# Mutating a minibinder against a Bacillales phosphoesterase

The target was a phosphoesterase from Bacillales, possibly a single domain of it.

Target sequence: MGILIMSDSHGLVREVSQVVNRHHVEKILHCGDFCVDHKREPFSNMTLVRGNCDSTQEVPTEQETKWRDLHILQTHGHLFGVKGSLLRLHYRAEEVGANVVVFGHSHVPVCGVERDILFLNPGSLQMPRGFHVPTYALLEETGTSPTETYISVAFYDHAGNPVPQLGGNYSVRRPMRSS

Starting binder sequence: DDEERFRRFYRRQFGKQIKQIARRFRENGSFSPEDFEELREIMKDNGFTEEEIEEFLREFREAR

The two are predicted to dock like this:
């Protein structure tokens, strides 16, 4: 059982509910640009961060989730320049002691490890034009060693079909006790 | 330098995933002129130079 990660749903509600109802997970993280009332289901059951189109001040711009052997930094990314470089986001992750960073904003799936931190952008659930596939991700902890946490990430399209070209299996450093 | 390191990391992630998606379209369909335009715009929006964009697009210009 794992964590469902999605982003940039831009006003979609029914489609988001379909994704949520398809999976049995312990947590649901949304990386911003939900662009609807955050108190509306299914968003009311998620850990949310505020994106570009989200005007509410009740949703923070960052969240941290400590779950099993993961310390997850969650942000939309628009305040960190994530279209082109993840450097500022990396510095923030180091600052808080995160071993996973989840973000959005670019609508481009990203899933890879750099300096022992997993960077994960689940893509966008927004209806595509052209070759884009609307996506979300499922993250699971698959094991540990004394120094590492092992993670699997699976991507799915909006209909719940696997997208095996994305995601994979990763190793990250064990979470820090203090940042 | 860290700035260059993380820019390369991002470009590798972006490029790998986009190439895999584009290859899938070539195998099962055609990559339209509209698809090329969209890919170009996404790459520009994500900090790629014109030279980098043209390099990536060469692989897709062999599509039907």
């Amino acid at each position: 059982m794992g964590i469902l990660i999605m982003s940039d749903s831009h006003g979609l509600v029914r489609e988001v509910s379909q994704v949520v109802n398809r999976h049995h997970v312990e947590k649901i993280l949304h990386c911003g640009d939900f662009c609807v009332d955050h108190k509306r289901e299914p968003f009311s059951n998620m850990t949310l961060v505020r994106g570009n189109c989200d005007s509410t001040q009740e949703v923070p711009t960052e969240q941290e989730t400590k779950w099993r052997d993961l310390h997850i930094l969650q942000t939309h990314g628009h305040l960190f320049g994530v279209k082109g470089s993840l450097l500022r986001l990396h510095y923030r992750a180091e600052e808080v002691g995160a071993n996973v960073v989840v973000f959005g904003h670019s609508h481009v799936p990203v899933c890879g490890v750099e300096r022992d931190i997993l960077f994960l952008n689940p893509g966008s659930l927004q209806m595509p034009r052209g070759f884009h596939v609307p996506t979300y991700a499922l993250l699971e902890e698959t094991g540990t060693s004394p120094t590492e946490t092992y993670i699997s990430v699976a991507f799915y399209d909006h209909a719940g079909n696997p997208v095996p070209q994305l995601g994979g299996n990763y190793s990250v450093r064990r979470p820090m006790r203090s940042s | 330098d860290d700035e260059e390191r993380f820019r390369r990391f991002y470009r590798r992630q972006f490029g790998k995933q986009i190439k895999q998606i584009a290859r899938r379209f070539r195998e099962n369909g055609s990559f339209s002129p509209e698809d090329f335009e969209e890919l170009r715009e996404i790459m520009k929006d994500n900090g790629f130079t014109e030279e980098e964009i043209e390099e990536f697009l060469r692989e897709f210009r062999e599509a039907r």

All structures and effects on binding were computed by a model rather than measured.

## Variant 1: R7->Q, F9->A, I18->Y, I42->Q

In the binder's first helix, F9 lay against target L86, G112, V113, E114 and F119, R7 grazed target G84 and S85, and I18 had no steady partner. In the second helix, I42 met target F131 and H132.

Computed binding fell sharply, and the binder could not be placed reliably. Losing the broad ring of F9 was a plausible cause, though it was not tested alone.

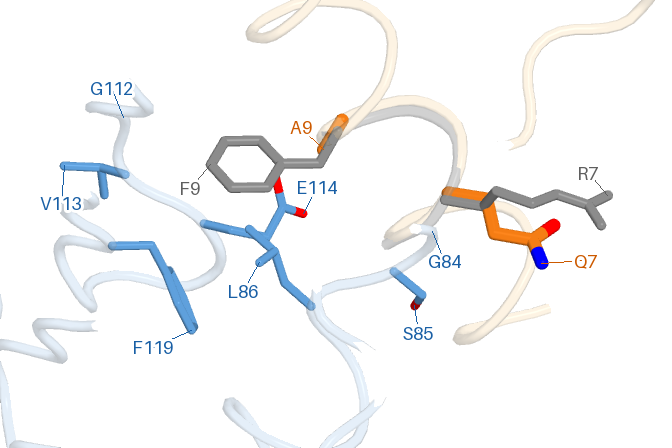
F9->A and R7->Q near target G84, L86, E114 and F119, with old side chains gray, new ones orange and target residues blue. Dashes in these pictures mark polar contacts in a single prediction; a bond that most other predictions lack is treated as absent in the text.

## Variant 2: R24->P, D35->N, L39->F, D45->P

Binder L39 rested on target F131, D35 brushed target G130 and F131, and D45 skimmed target K83. R24 made no lasting contact.

The variant ranked far lower, with no dependable binding geometry. Proline lacks the backbone NH that helical hydrogen bonding needs, so both helices may have been disrupted.

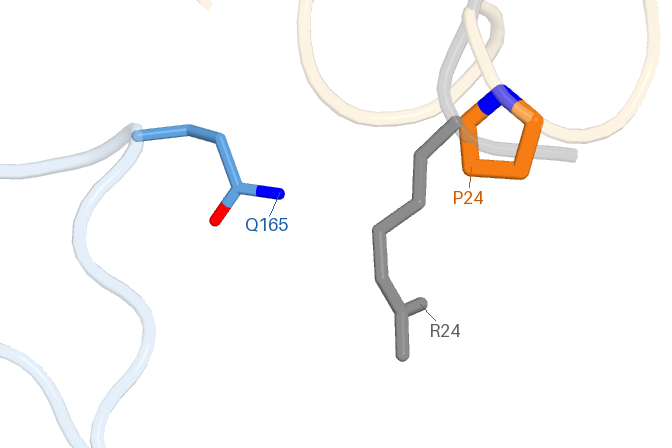
R24->P near target Q165, with the variant overlaid on the earlier pose.

## Variant 3: R5->F, F25->M

Binder R5 formed a salt bridge with target E114 while lying near the like-charged target R115. F25 touched target F131.

The pair was predicted to be strongly deleterious, and its placement was uncertain. Phenylalanine cannot pair with a carboxylate, so the missing salt bridge may have contributed.

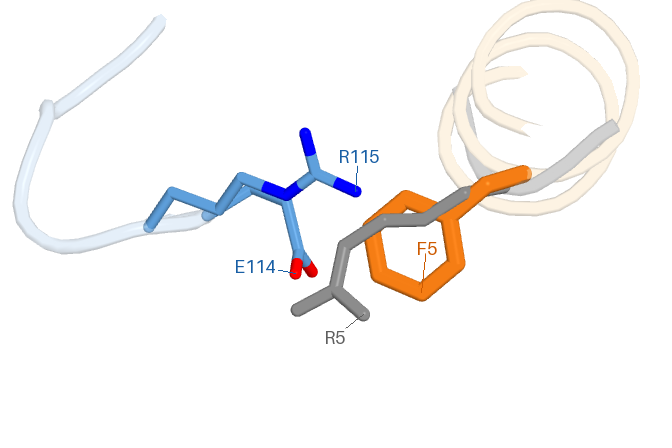
R5->F beside target E114 and R115.

## Variant 4: I18->V, I42->L

Binder I18 lacked a regular partner, whereas I42 leaned on target F131 and H132.

The mutations were predicted to be neutral and were not kept. L42 held both contacts and added target V108, while V18 stayed unengaged. Exchanging similar aliphatic side chains apparently changed little.

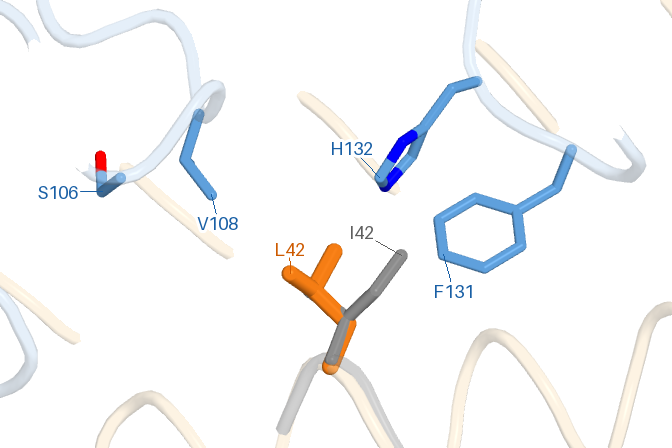
I42->L among target S106, V108, F131 and H132.

## Variant 5: R7->N, Q17->R

Binder R7 lightly touched target G84 and S85, and Q17 sat against target P109 and L166.

The modelled interaction got weaker, leaving no trustworthy contacts to inspect. A charged arginine may have suited those nonpolar neighbors poorly, or asparagine may have destabilized the helix.

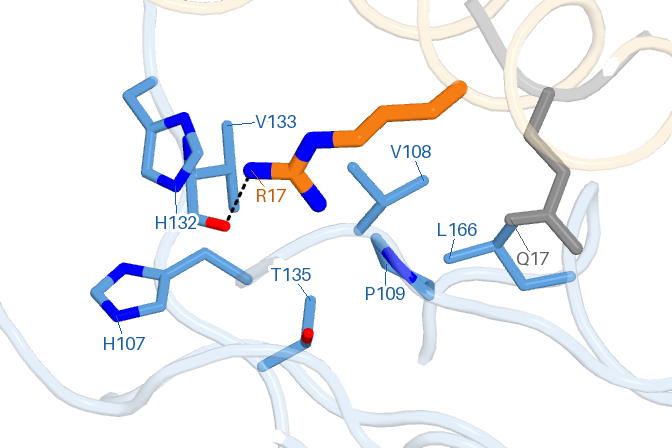
Q17->R near target P109, H132, V133 and L166.

## Variant 6: F6->Y, R12->L, Q13->N, N46->L

Binder F6 nestled among target L86, L87, H90, E114 and F119. R12 formed a salt bridge with target E114, Q13 met target V110, and N46 met target K83.

Computed binding dropped steeply, and no convincing pose emerged. Possible causes included a hydroxyl entering a largely hydrophobic site and the removal of a charge pair.

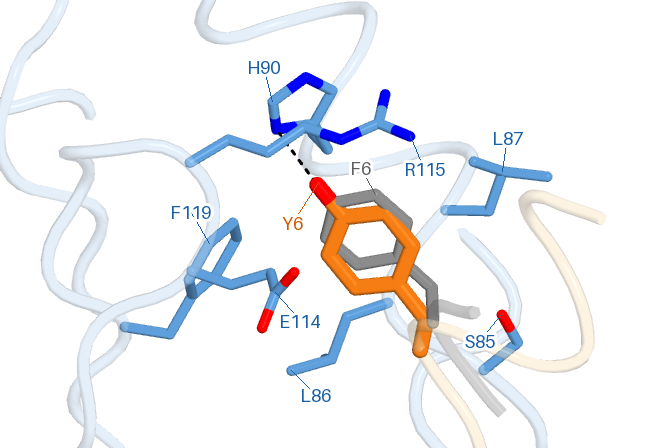
F6->Y among target L86, L87, H90 and F119.

## Variant 7: F9->R, E38->K

Binder F9 covered the target patch around L86 and F119, and E38 lay alongside target F131.

This variant ranked far below the parent sequence and had no well-defined position. Putting a charge on the mostly nonpolar patch was probably costly, although the charge reversal at position 38 could also have mattered.

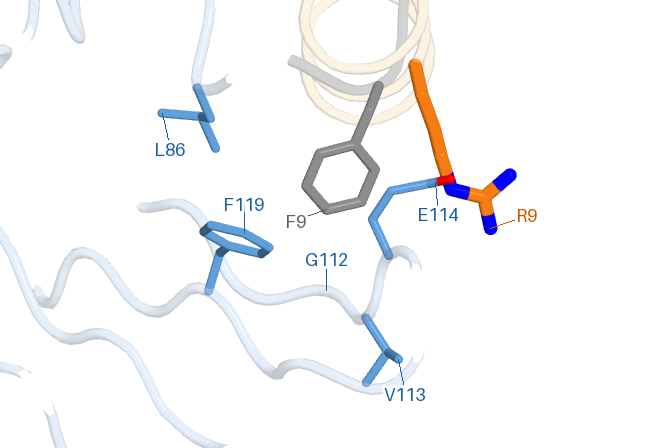
F9->R near target L86, E114 and F119, superposed on the earlier pose.

## Variant 8: R5->L, F6->R, Y10->A, L39->R

Binder R5 paired with target E114, and F6 occupied the site around target L86 and F119. Y10 contacted target G84, L86 and V110, and L39 contacted target F131.

The modelled interaction became much weaker, with an unreliable pose. Removing two aromatic rings and placing charges at hydrophobic positions likely undermined the contacts of both helices.

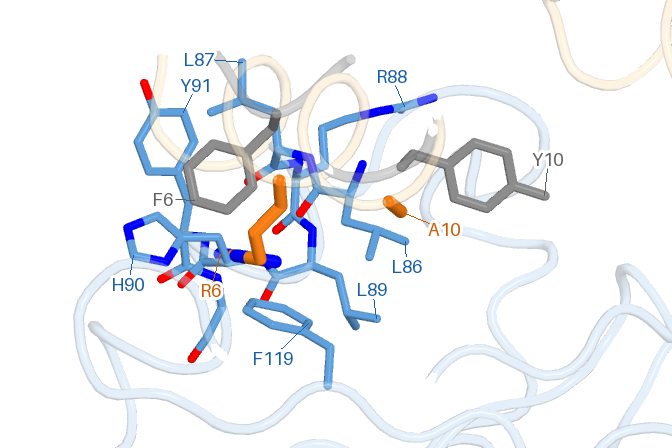
F6->R and Y10->A overlaid on the earlier pose, with target L86, L87, H90 and F119.

## Variant 9: D2->Y, F9->Y, Q17->L, N46->G

Binder D2 made a hydrogen bond to target Y91 and a salt bridge to target R115. F9 covered the target's L86 patch, Q17 met target P109 and L166, and N46 met target K83.

The combination was predicted to be highly deleterious, and the new contacts were unresolved. The loss of D2's polar pairing or the extra hydroxyl at position 9 might have been responsible.

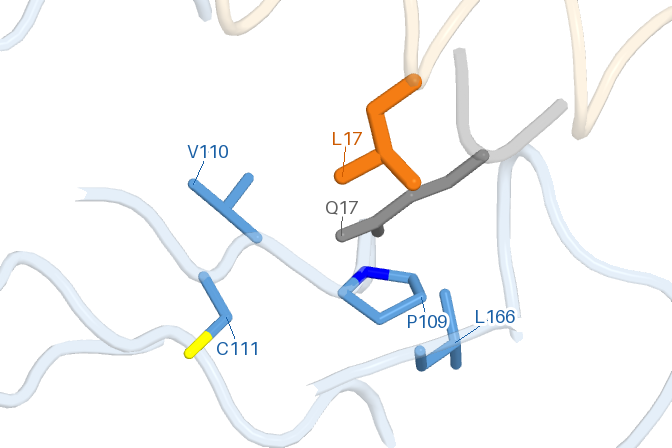
Q17->L beside target P109, V110, C111 and L166.

## Variant 10: R5->E, F9->Y, F25->L, F31->T

Binder R5 and F9 both contacted target E114, with F9 extending to target L86 and F119. F25 touched target F131, while loop residue F31 had no consistent partner.

Computed binding went down greatly, without a credible pose. E5 may have repelled target E114. Tyrosine at position 9 again accompanied a large loss, but again with other mutations.

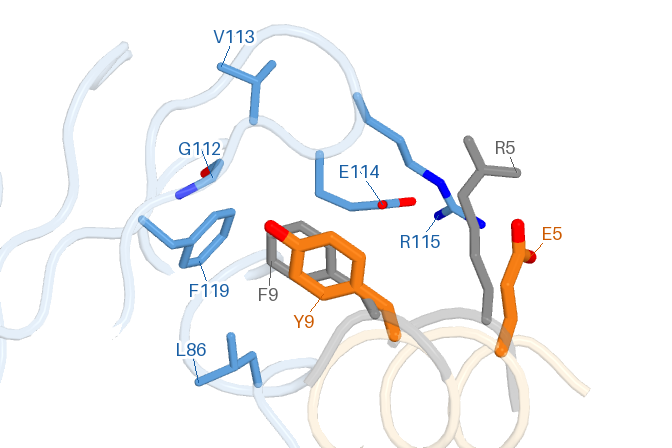
F9->Y and R5->E near target L86, E114, R115 and F119.

## Variant 11: E3->K, Y10->F, Q13->R, I21->W

Binder E3 touched target L87, Y10 spanned target G84, L86 and V110, Q13 adjoined target V110, and I21 met target F131.

The variant ranked much lower, and its arrangement on the target was doubtful. The bulkier R13 and W21 may have crowded the interface.

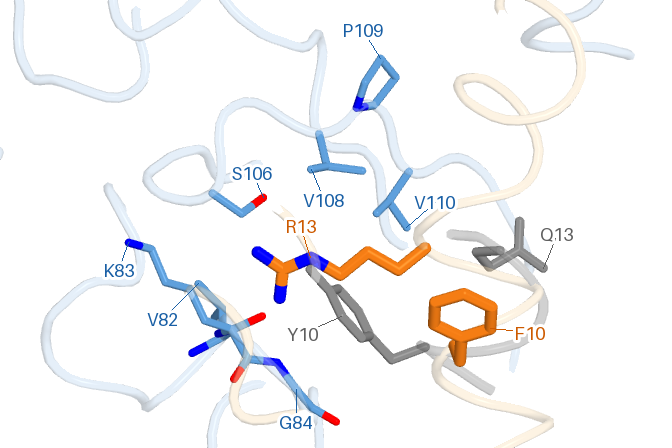
Y10->F and Q13->R near target V82, G84 and V110, superposed on the earlier pose.

## Variant 12: Y10->F, R24->E

Binder Y10 lay across target G84, L86 and V110, whereas R24 had no stable contact.

The pair was predicted to be deleterious. F10 retained only target G84, although binder N46 gained a backbone-to-backbone hydrogen bond with that glycine. The tyrosine hydroxyl may have helped seat the ring, but an effect of R24->E could not be excluded.

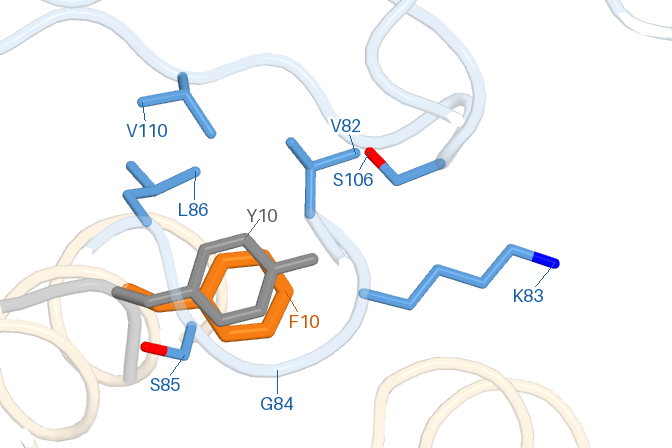
Y10->F among target V82, G84, L86 and V110.

## Variant 13: F31->L, N46->H

Binder F31 did not steadily engage the target, and N46 rested against target K83.

Computed binding was essentially unchanged, so the starting design remained the parent sequence. L31 reached target F131, and H46 touched target K83, S106 and V108. Why the added contacts brought no gain was unclear.

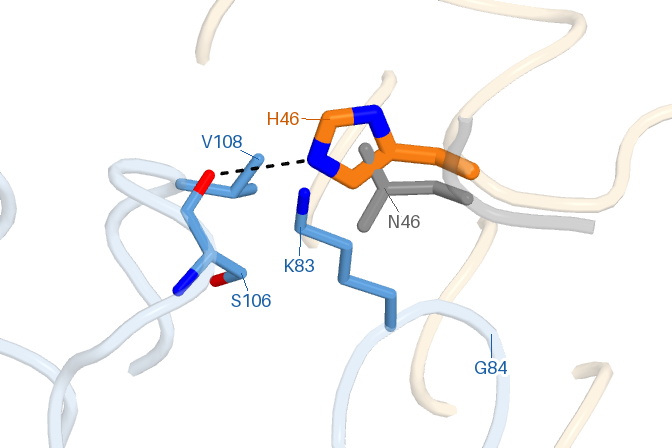
N46->H beside target K83, G84, S106 and V108.

## Variant 14: Q17->Y, Q20->V

On the binder's first helix, Q17 contacted target P109 and L166, and Q20 contacted target Q165.

The mutations were predicted to be beneficial, and this variant became the parent sequence. Y17 kept target P109 and formed hydrogen bonds with target H132 and the backbone of V133. V20 settled against target V163, Q165 and L166, while binder R24 gained packing and a salt bridge with target D157.

Tyrosine plausibly offered both a ring for the proline and a polar tip for the neighboring loop, while valine suited a partly nonpolar surface. Their contributions could not be separated.

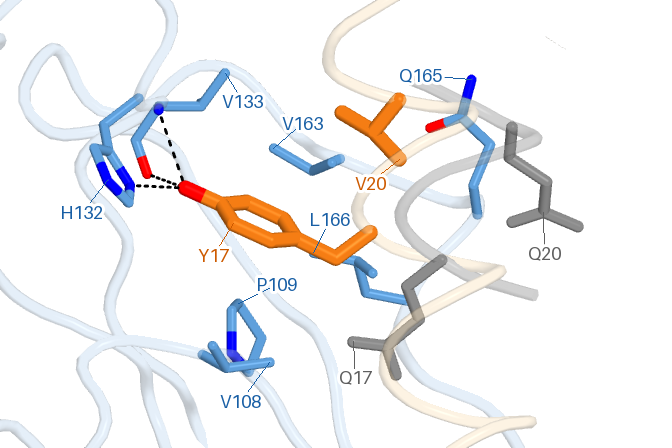
Q17->Y and Q20->V with target P109, H132, V133, V163, Q165 and L166.

## Variant 15: I21->L, F48->M

Binder I21 leaned on target F131, and loop residue F48 had no persistent contact.

The variant ranked about level with the new parent sequence and was not carried forward. L21 added target V133, and M48 remained unengaged. Binder Q13 lost a hydrogen bond to the backbone of target C111, and R24 lost its packing against target D157, so gains and losses may have cancelled.

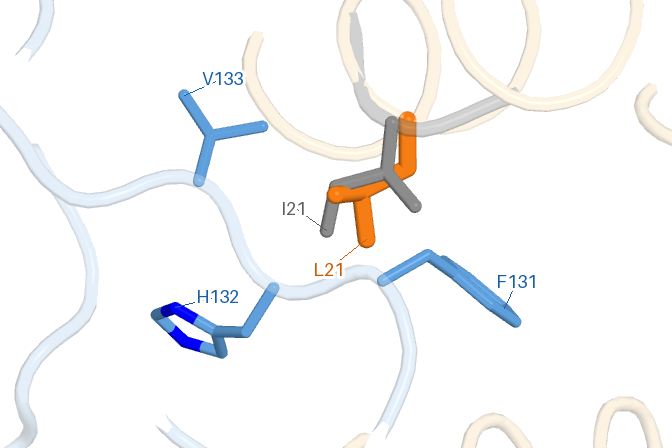
I21->L beside target F131, H132 and V133.

## Variant 16: F25->M, D35->V, I42->R, N46->L

Binder F25 touched target F131, and I42 touched target F131 and H132. D35 only grazed target G130 and F131, as N46 did target K83, G84, S106 and V108.

The modelled interaction got stronger, and all four mutations were kept. V35 now sat against target G130 and F131. R42 retained target F131 and hydrogen-bonded to the backbone of target K83, while binder Y10 gained a hydrogen bond to the backbone of target V82. M25 had no steady contact, L46 merely brushed target K83, and R24 let go of target D157.

Valine probably suited the aromatic neighbor better than aspartate, and arginine's length may have let it bridge two target loops, but no mutation was isolated. F25->M was also present in variant 3, which cast suspicion on R5->F there, although the backgrounds differed.

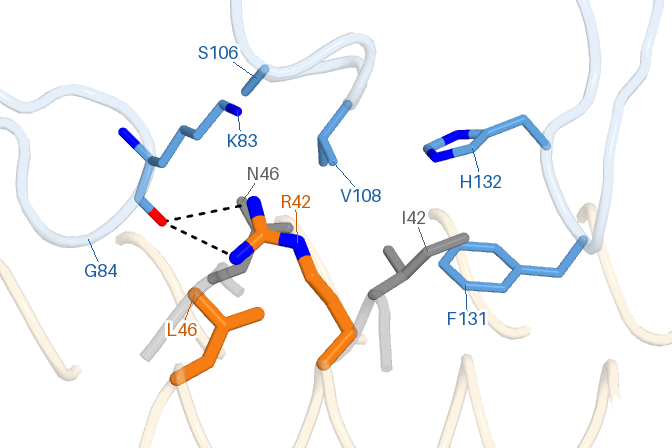
I42->R and N46->L near target K83, G84, V108, F131 and H132.

## The final design

Variant 16 was the best overall and ranked far higher than the start. It carried Q17->Y, Q20->V, F25->M, D35->V, I42->R and N46->L, and its interface was predicted with confidence.

Final sequence: DDEERFRRFYRRQFGKYIKVIARRMRENGSFSPEVFEELRERMKDLGFTEEEIEEFLREFREAR

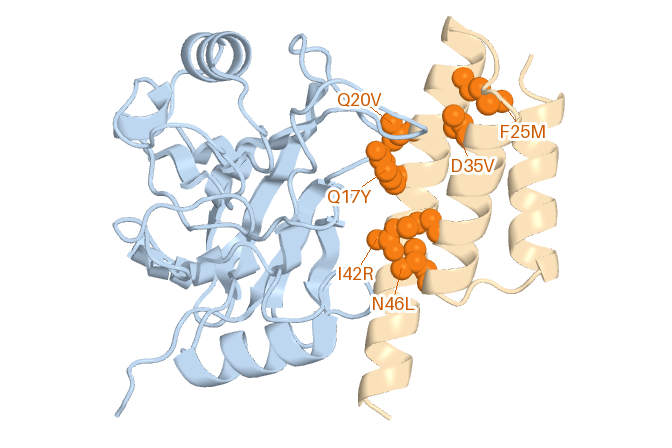
The final complex, with the target pale blue, the binder pale orange and side chains that differ from the start as orange spheres.

## What this target wants from a binder

The predictions favored phenylalanines at binder positions 6 and 9 over target L86 and F119, with a tyrosine at 10 reaching the backbone of target V82. Complementary charges flanked this core: binder D2 paired with target R115, and binder R5 and R12 with target E114.

Farther along, they favored a hydrogen-bonding aromatic at binder position 17 together with a small hydrophobic residue at 20. The best design surrounded target F131 with nonpolar binder residues F14, I21, F31, V35 and L39, and placed a long hydrogen-bond donor at 42.

Lower-ranking variants altered the aromatic core, removed its flanking salt bridges, put arginine at 17 or 39, or introduced helical prolines. These changes always came with others, so each is a likely liability rather than a proven one.